The target is a PqqD family protein from unclassified Bacteroidota, possibly a single domain of it.

Target sequence: MKSDYLNNDVIQRNPKLLSSQIDGETIMMNMHDGNYYGLNEIASRIWEVIEKPVEFNQLVETLLSEFDVEQETCTKDVSLFLKQLEQKKLIIVTNQNG

Starting nanobody, numbered sequentially along the chain: QVQLVESGGGLVQAGGSLRLSCAASGSISNILAMGWYRQAPGKERELVAAIFSGGSTIYADSVKGRFTISRDNAKNTVYLQMNSLKPEDTAVYYCNFNLRRGRGGLSETKAYWGKGTPVTVSS

Modelled complex:
Amino acid sequence: MKSDYLNNDVIQRNPKLLSSQIDGETIMMNMHDGNYYGLNEIASRIWEVIEKPVEFNQLVETLLSEFDVEQETCTKDVSLFLKQLEQKKLIIVTNQNG
Amino acid sequence: QVQLVESGGGLVQAGGSLRLSCAASGSISNILAMGWYRQAPGKERELVAAIFSGGSTIYADSVKGRFTISRDNAKNTVYLQMNSLKPEDTAVYYCNFNLRRGRGGLSETKAYWGKGTPVTVSS
Repeated sequence: MKSDYLNNDVIQRNPKLLSSQIDGETIMMNMHDGNYYGLNEIASRIWEVIEKPVEFNQLVETLLSEFDVEQETCTKDVSLFLKQLEQKKLIIVTNQNG
Repeated sequence: QVQLVESGGGLVQAGGSLRLSCAASGSISNILAMGWYRQAPGKERELVAAIFSGGSTIYADSVKGRFTISRDNAKNTVYLQMNSLKPEDTAVYYCNFNLRRGRGGLSETKAYWGKGTPVTVSS
């Protein structure tokens, strides 16, 4: 099944969010509405990699070099996670095909 | 259902101190963060301080060095010691608890809010 993200889609953090390493966990928060989000270890690494805008294929390649995981599994898991972030407006995705 | 009860607000002269308390009642588990927000008339609500389950704290720049957040985990209570108060600190102060929901790569929280306790700092 194909990913919803194209290889050259650019993934970047929403610049209006605060994030920090707190007690070994990445915590994201909106300083006005009191909503908090936590990230597990792999999700925290994804968040770190997208500190600067990166293309989707570069994100996947970076994770494959750092974790013992099959490419198809990595792509699917990253895509699912990015969809969650996008739905919560924690990231901005720029589609290069449009 | 979780209910949060704030206390300790009031009127104080500039330079004075107040200690806010917020106790949670009901069934509480999986606390990620407890904190204080404030809202002055006509302004957006803003973070004042938060304390996380592991003990780490964050503060708004405007209160660093003057305010101290602390907690009593056994009582599910969070405190805000406010020293060297300024008229700019005048606001309604709200306590906020965030409880974790679910597991996975992205953990969301359920936010609970108190009704607020007014703080007025006169010059």

All structures and effects described here come from computational prediction, not measurement, and real binding may differ.

The first step, F52I, replaces a phenylalanine in the binder's CDR2 that packs against target I22, I27, M29 and Y36. Predicted binding is reduced. The variant has no reliable pose, so its contacts are unknown, but isoleucine probably covers less of this hydrophobic patch than the flat ring does.

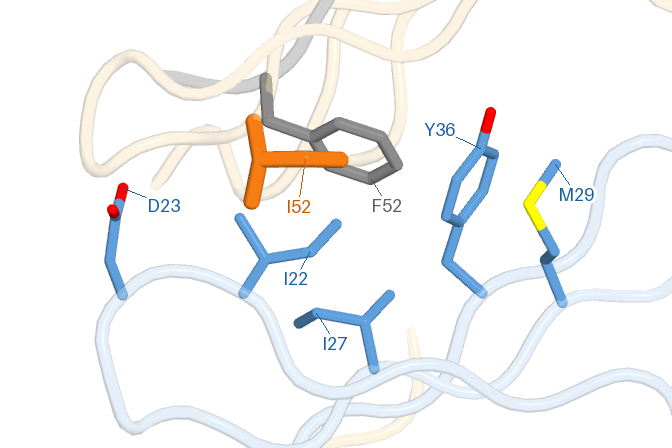
F52I beside target I22, I27, M29 and Y36, with the old side chain gray, the new one orange and target residues blue. Each close-up shows one of several predicted models, with close polar atoms joined by dashes; a bond that most other predictions lack is treated as absent in the text.

Step 2 combines F52Y+G54Y+G104Y+A111K. Besides F52, it alters G54, whose backbone hydrogen-bonds to target D23, and two CDR3 residues: G104 grazes target N40, and A111 grazes target G34 and N35. Predicted binding is weaker. Placement is uncertain, and the added bulk may crowd the interface, though no substitution can be singled out.

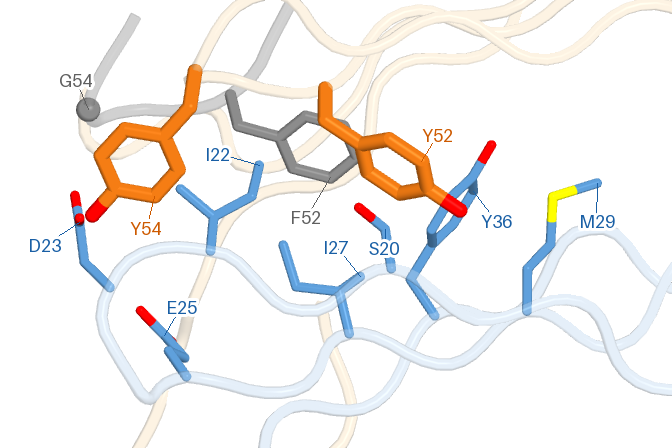
F52Y and G54Y with target I22, D23, I27, M29 and Y36.

In step 3, F52W+G55S+G105P+S107G, the hydrophobic contact at 52 changes along with G55, which lies lightly against target D23. G105 and S107 in CDR3 form backbone-to-backbone hydrogen bonds with target N40 and G38, respectively. The combination reduces predicted binding. It yields no dependable pose; tryptophan may be too large, but the effects cannot be separated.

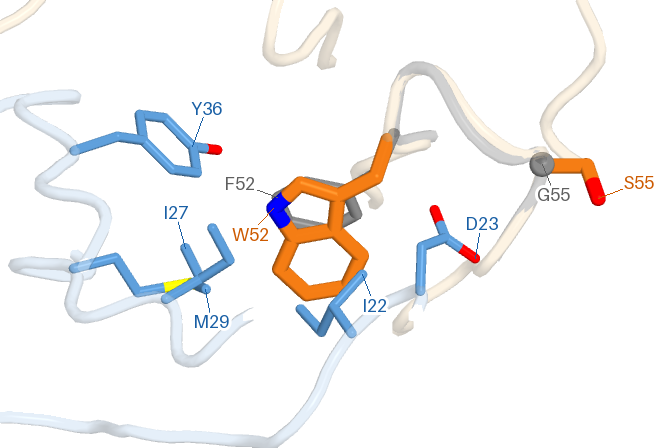
F52W and G55S, laid onto the earlier design's pose, near target I22, D23, I27 and Y36.

Step 4 is S53R+G54N+I58M+L106T. In CDR2, S53 brushes target D23, G54 bonds to it, and I58 rests on target M29; in CDR3, L106 sits among target Y37, Q84, L85 and L90. Predicted binding is much weaker. With no settled pose to inspect, one plausible cause is that the short, polar threonine fills the leucine's site poorly.

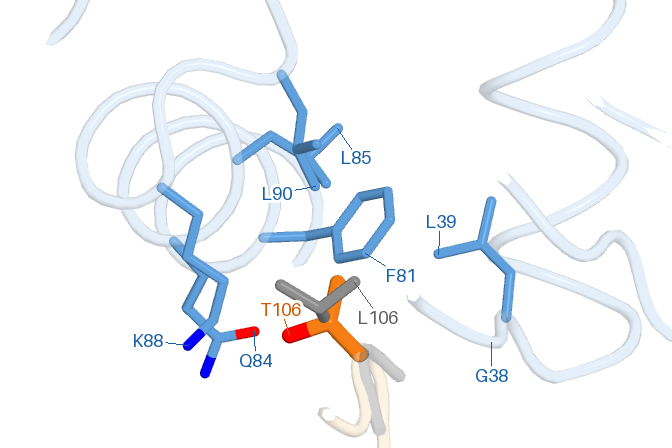
L106T among target L39, F81, Q84, L85 and L90.

Step 5 tests S107G alone, at the residue whose backbone pairs with target G38. Predicted binding is reduced, and the binder is not placed with confidence. Glycine can make the same backbone bond, so its greater flexibility may be what unsettles the pairing.

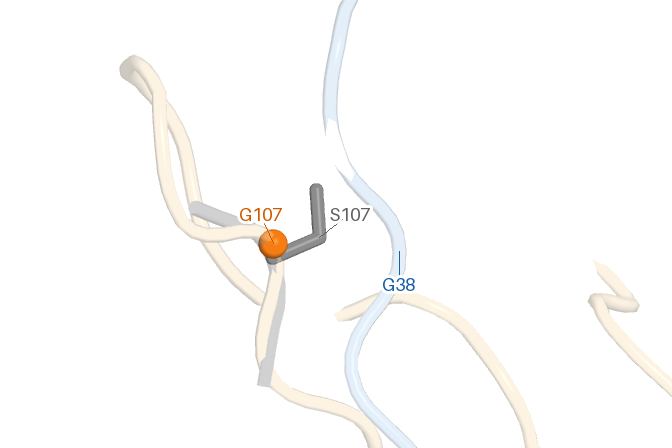
S107G next to target G38.

L32V+F52I+G55D+A111Y follows in step 6. L32 in CDR1 lies against target I27 and Y36, F52 shares that patch, and G55 and A111 make only glancing contacts. Predicted binding is weaker, without a reliable pose. F52I, already unfavorable alone, could account for this, and the new aspartate might also repel target D23.

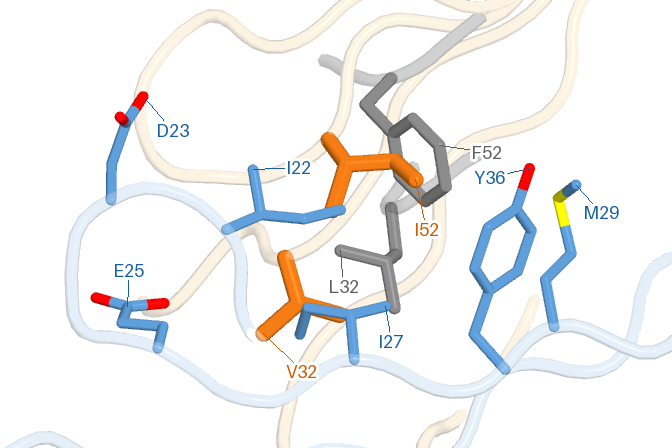
F52I and L32V facing target I22, I27, M29 and Y36.

Step 7, F52N, puts a small amide in place of the ring covering target I22, I27, M29 and Y36. This reduces predicted binding. The pose is unresolved, but a polar group is probably a poor partner for these largely nonpolar side chains.

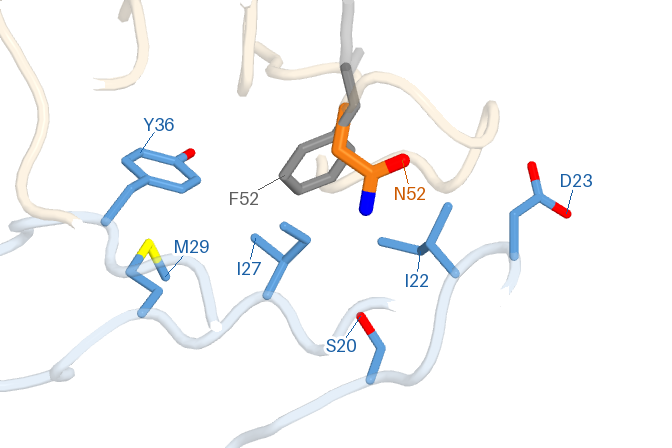
F52N with target I22, D23, I27, M29 and Y36.

With F52L, step 8 offers the same patch an aliphatic side chain. Predicted binding is weaker, and no firm pose emerges. Taken with F52I, this suggests that hydrophobicity is not enough and that the ring's size or shape matters.

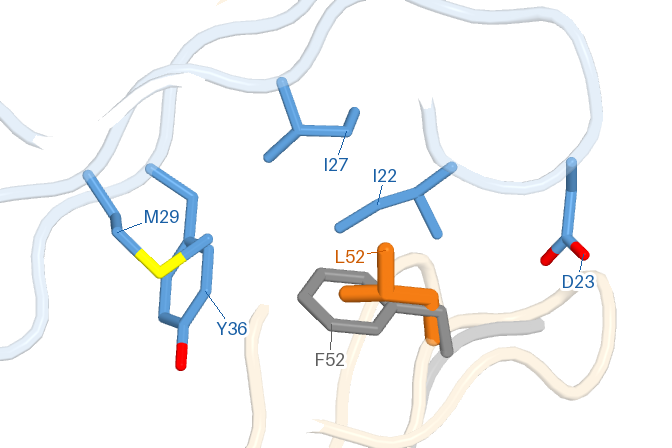
F52L, laid onto the earlier design's pose, beside target I22, I27, M29 and Y36.

Step 9 makes N98Y in CDR3, where the asparagine hydrogen-bonds to the backbone of target G34 and leans on target Y36. Predicted binding is reduced. The new contacts cannot be assigned, but tyrosine is unlikely to reproduce the short amide's bond.

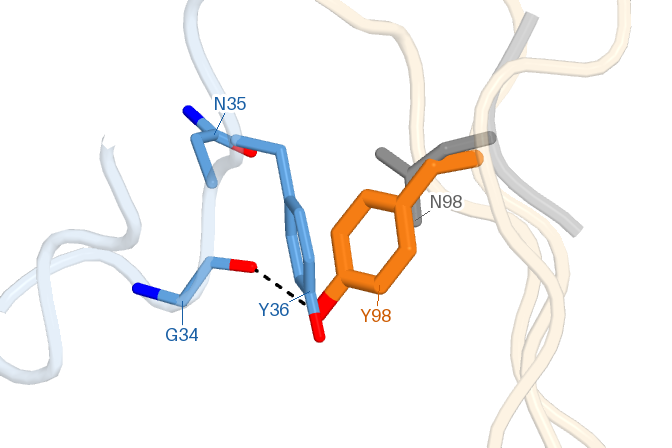
N98Y near target G34, N35 and Y36.

Step 10 applies S56K+N96S+N98F+S107H. S56 hydrogen-bonds to target D23, N96 skims target G34 and Y36, and N98 and S107 bond to the target backbone at G34 and G38. The result is weaker predicted binding and an uncertain pose. Several hydrogen bonds may be disturbed together, including that of N98, which a phenylalanine side chain cannot form.

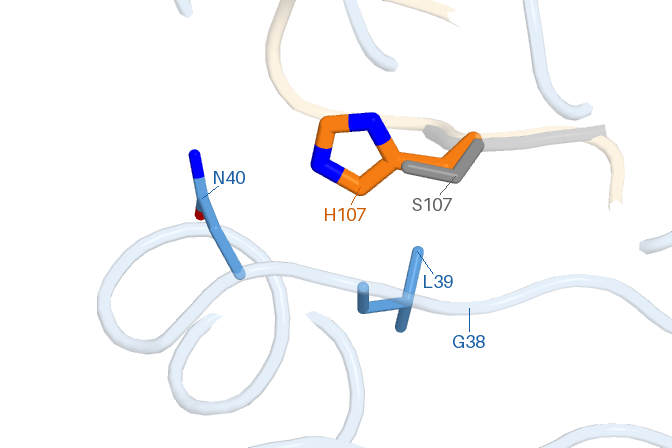
S107H alongside target G38, L39 and N40.

F52K, in step 11, brings a positive charge to the position packed against target I22, I27, M29 and Y36. Predicted binding is reduced, with no trustworthy pose. Target D23 and E25 are nearby, but any attraction to them apparently fails to make up for the lost ring.

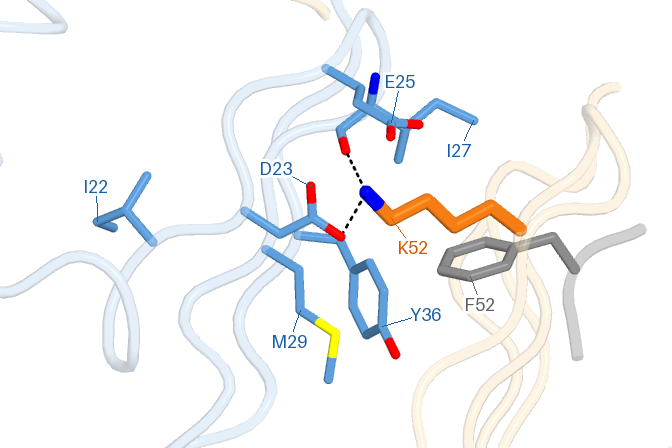
F52K with target I22, D23, E25, I27, M29 and Y36.

Step 12, N98G, removes the side chain that contacts target G34 and Y36. Predicted binding is weaker, and placement is again doubtful. Since both a larger and a smaller residue fare worse, the asparagine's hydrogen bond and fit probably matter.

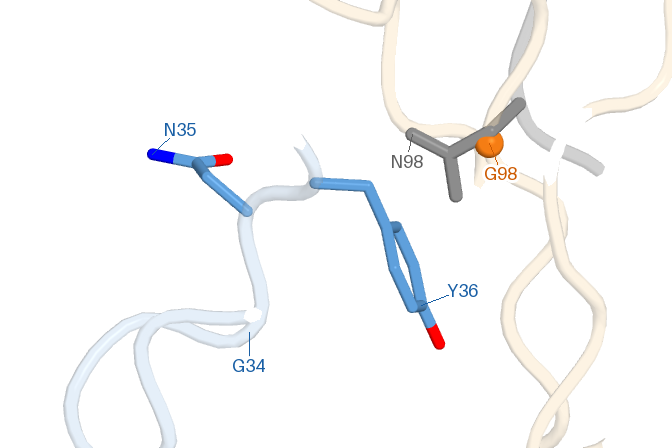
N98G near target G34, N35 and Y36.

Step 13 tests G105P alone, at the glycine whose backbone bonds to that of target N40. Predicted binding is greatly improved, and this variant becomes the running best. Proline keeps the bond, presumably through its carbonyl, and adds packing against F81 on a target helix. The gain likely reflects this nonpolar contact and perhaps a stiffer loop. In step 3, the accompanying substitutions apparently masked the benefit.

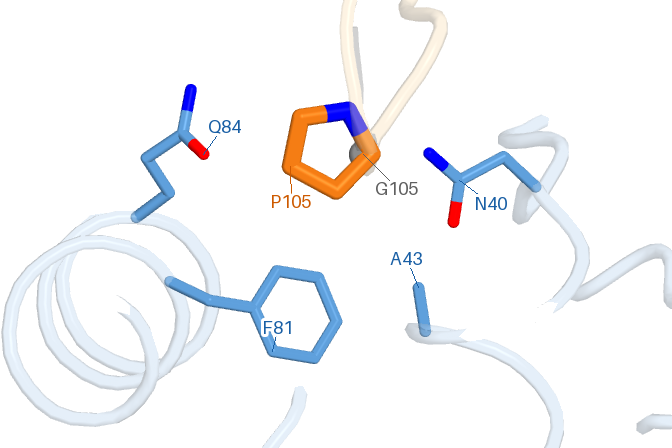
G105P with target N40, A43, F81 and Q84.

Step 14 adds S53N+G54A+S56L+P105I to the running best. The three CDR2 residues graze or hydrogen-bond to target D23, while P105 contacts target N40 and F81. Predicted binding is essentially unchanged, so the running best is kept. I105 preserves both of the proline's contacts. N53 has no lasting contact, A54 only brushes target I22 and D23, and L56 packs against target I22. The bonds to D23 disappear, as does one from binder framework Y37 to target Y36. New packing may offset these losses.

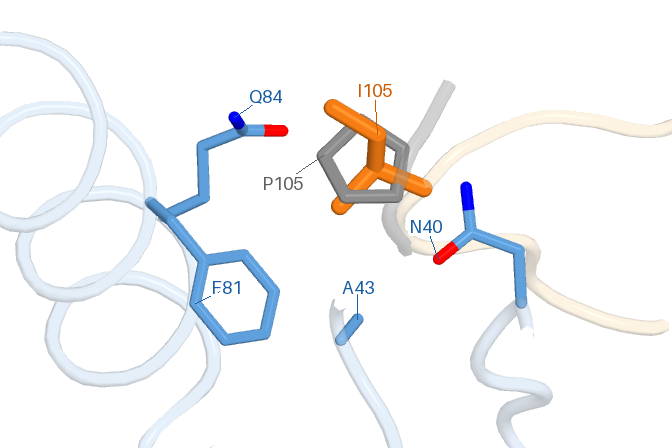
P105I with target N40, A43, F81 and Q84.

Step 15 introduces L32Y+A50W+L106V+S107T. L32 rests on target I27 and Y36, A50 in CDR2 just reaches that tyrosine, L106 nestles by target Y37, Q84, L85 and L90, and S107 pairs with target G38. Predicted binding is sharply reduced, and no credible pose remains. As in step 4, a shorter side chain at 106 may underfill its site, though crowding by W50 is also possible.

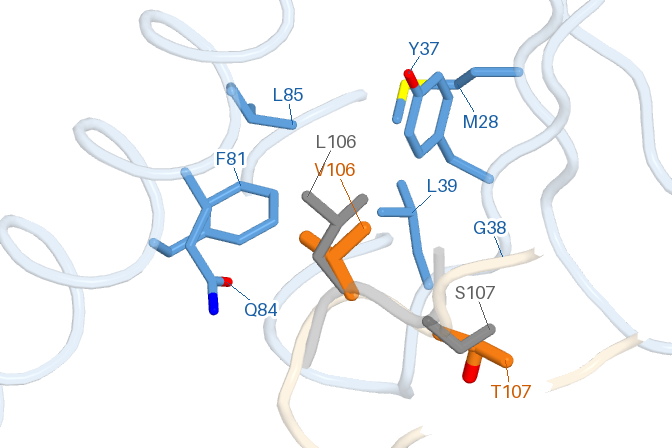
L106V and S107T among target Y37, G38, L39, Q84 and L85.

In step 16, L32F+A33N+R101L+G102N, both CDR1 residues lie against target Y36, with L32 also on target I27; R101 and G102 in CDR3 have no persistent target contact. Predicted binding is stronger, and all four substitutions enter the running best. F32 keeps the leucine's partners, and N33 adds a hydrogen bond to target Y36 while retaining its packing. L101 and N102 stay clear of the target, and binder L106 loses contact with target L90. A better fit around target Y36 is the likely explanation, although no substitution is tested alone.

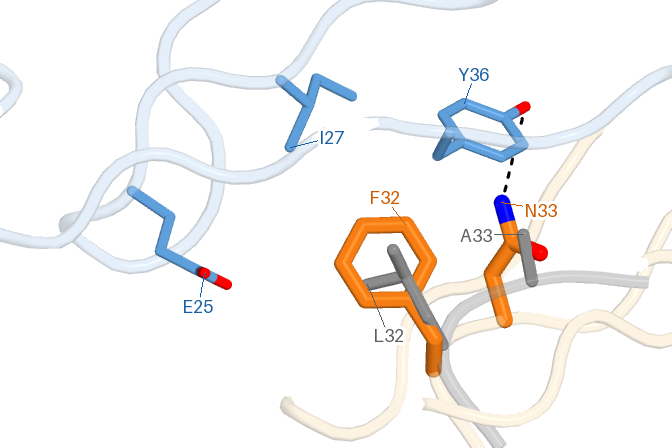
L32F and A33N beside target E25, I27 and Y36.

Step 17 makes R100Y+G104Y+P105Y+A111G. R100 forms a salt bridge with target E25, G104 grazes target N40, and P105 contacts target N40 and F81. A111 now packs against target G34 and N35, its backbone bonding to the latter. Predicted binding is far weaker. Y105 keeps the backbone bond and spreads over target N40, I42, A43 and F81, while Y104 still only grazes N40. Binder R103 gains a salt bridge to target E25, and binder L106 reaches target F81. However, Y100 merely brushes E25, G111 loses its contacts, and binder N33 and N98 lose their hydrogen bonds to target Y36 and G34. These losses probably outweigh the extra packing.

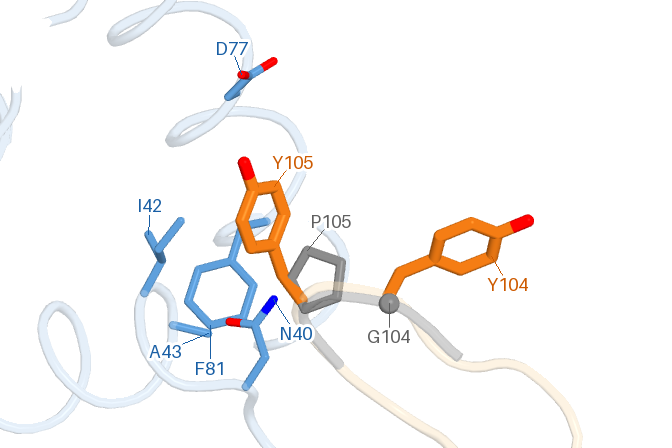
P105Y and G104Y near target N40, I42, A43 and F81.

The best design overall comes from step 16 and carries L32F+A33N+R101L+G102N+G105P. Its predicted binding is much stronger than that of the starting nanobody, and its interface is modelled with moderate confidence.

Final sequence: QVQLVESGGGLVQAGGSLRLSCAASGSISNIFNMGWYRQAPGKERELVAAIFSGGSTIYADSVKGRFTISRDNAKNTVYLQMNSLKPEDTAVYYCNFNLRLNRGPLSETKAYWGKGTPVTVSS

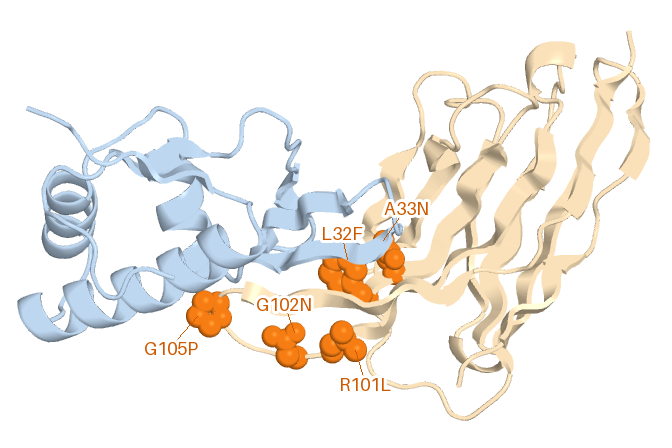
The final complex, with the target pale blue, the binder pale orange and side chains that differ from the start as orange spheres.

The predictions favor a binder that covers the target's I22, I27 and Y36 patch and runs CDR3 along its backbone. On the patch, they favor phenylalanine at binder position 52 and, with less direct evidence, F32 and a hydrogen-bonding N33. Along the backbone, N98 bonds to target G34, and binder residues 105, 107 and 109 pair with target N40, G38 and Y36. Position 105 is best served by a compact nonpolar residue against target F81, with proline the best supported, while leucine at 106 fills the site by target Y37, L39, Q84 and L85. Salt bridges from binder R100 to target E25 and from binder E108 to target K88 complete the interface, though neither is tested alone; the CDR2 bonds to target D23 appear more replaceable.

The predictions argue against replacing binder F52 or N98 and against glycine at 107. More tentatively, since the evidence comes from combined substitutions, they disfavor shortening L106 or adding bulky aromatics at the expense of existing hydrogen bonds.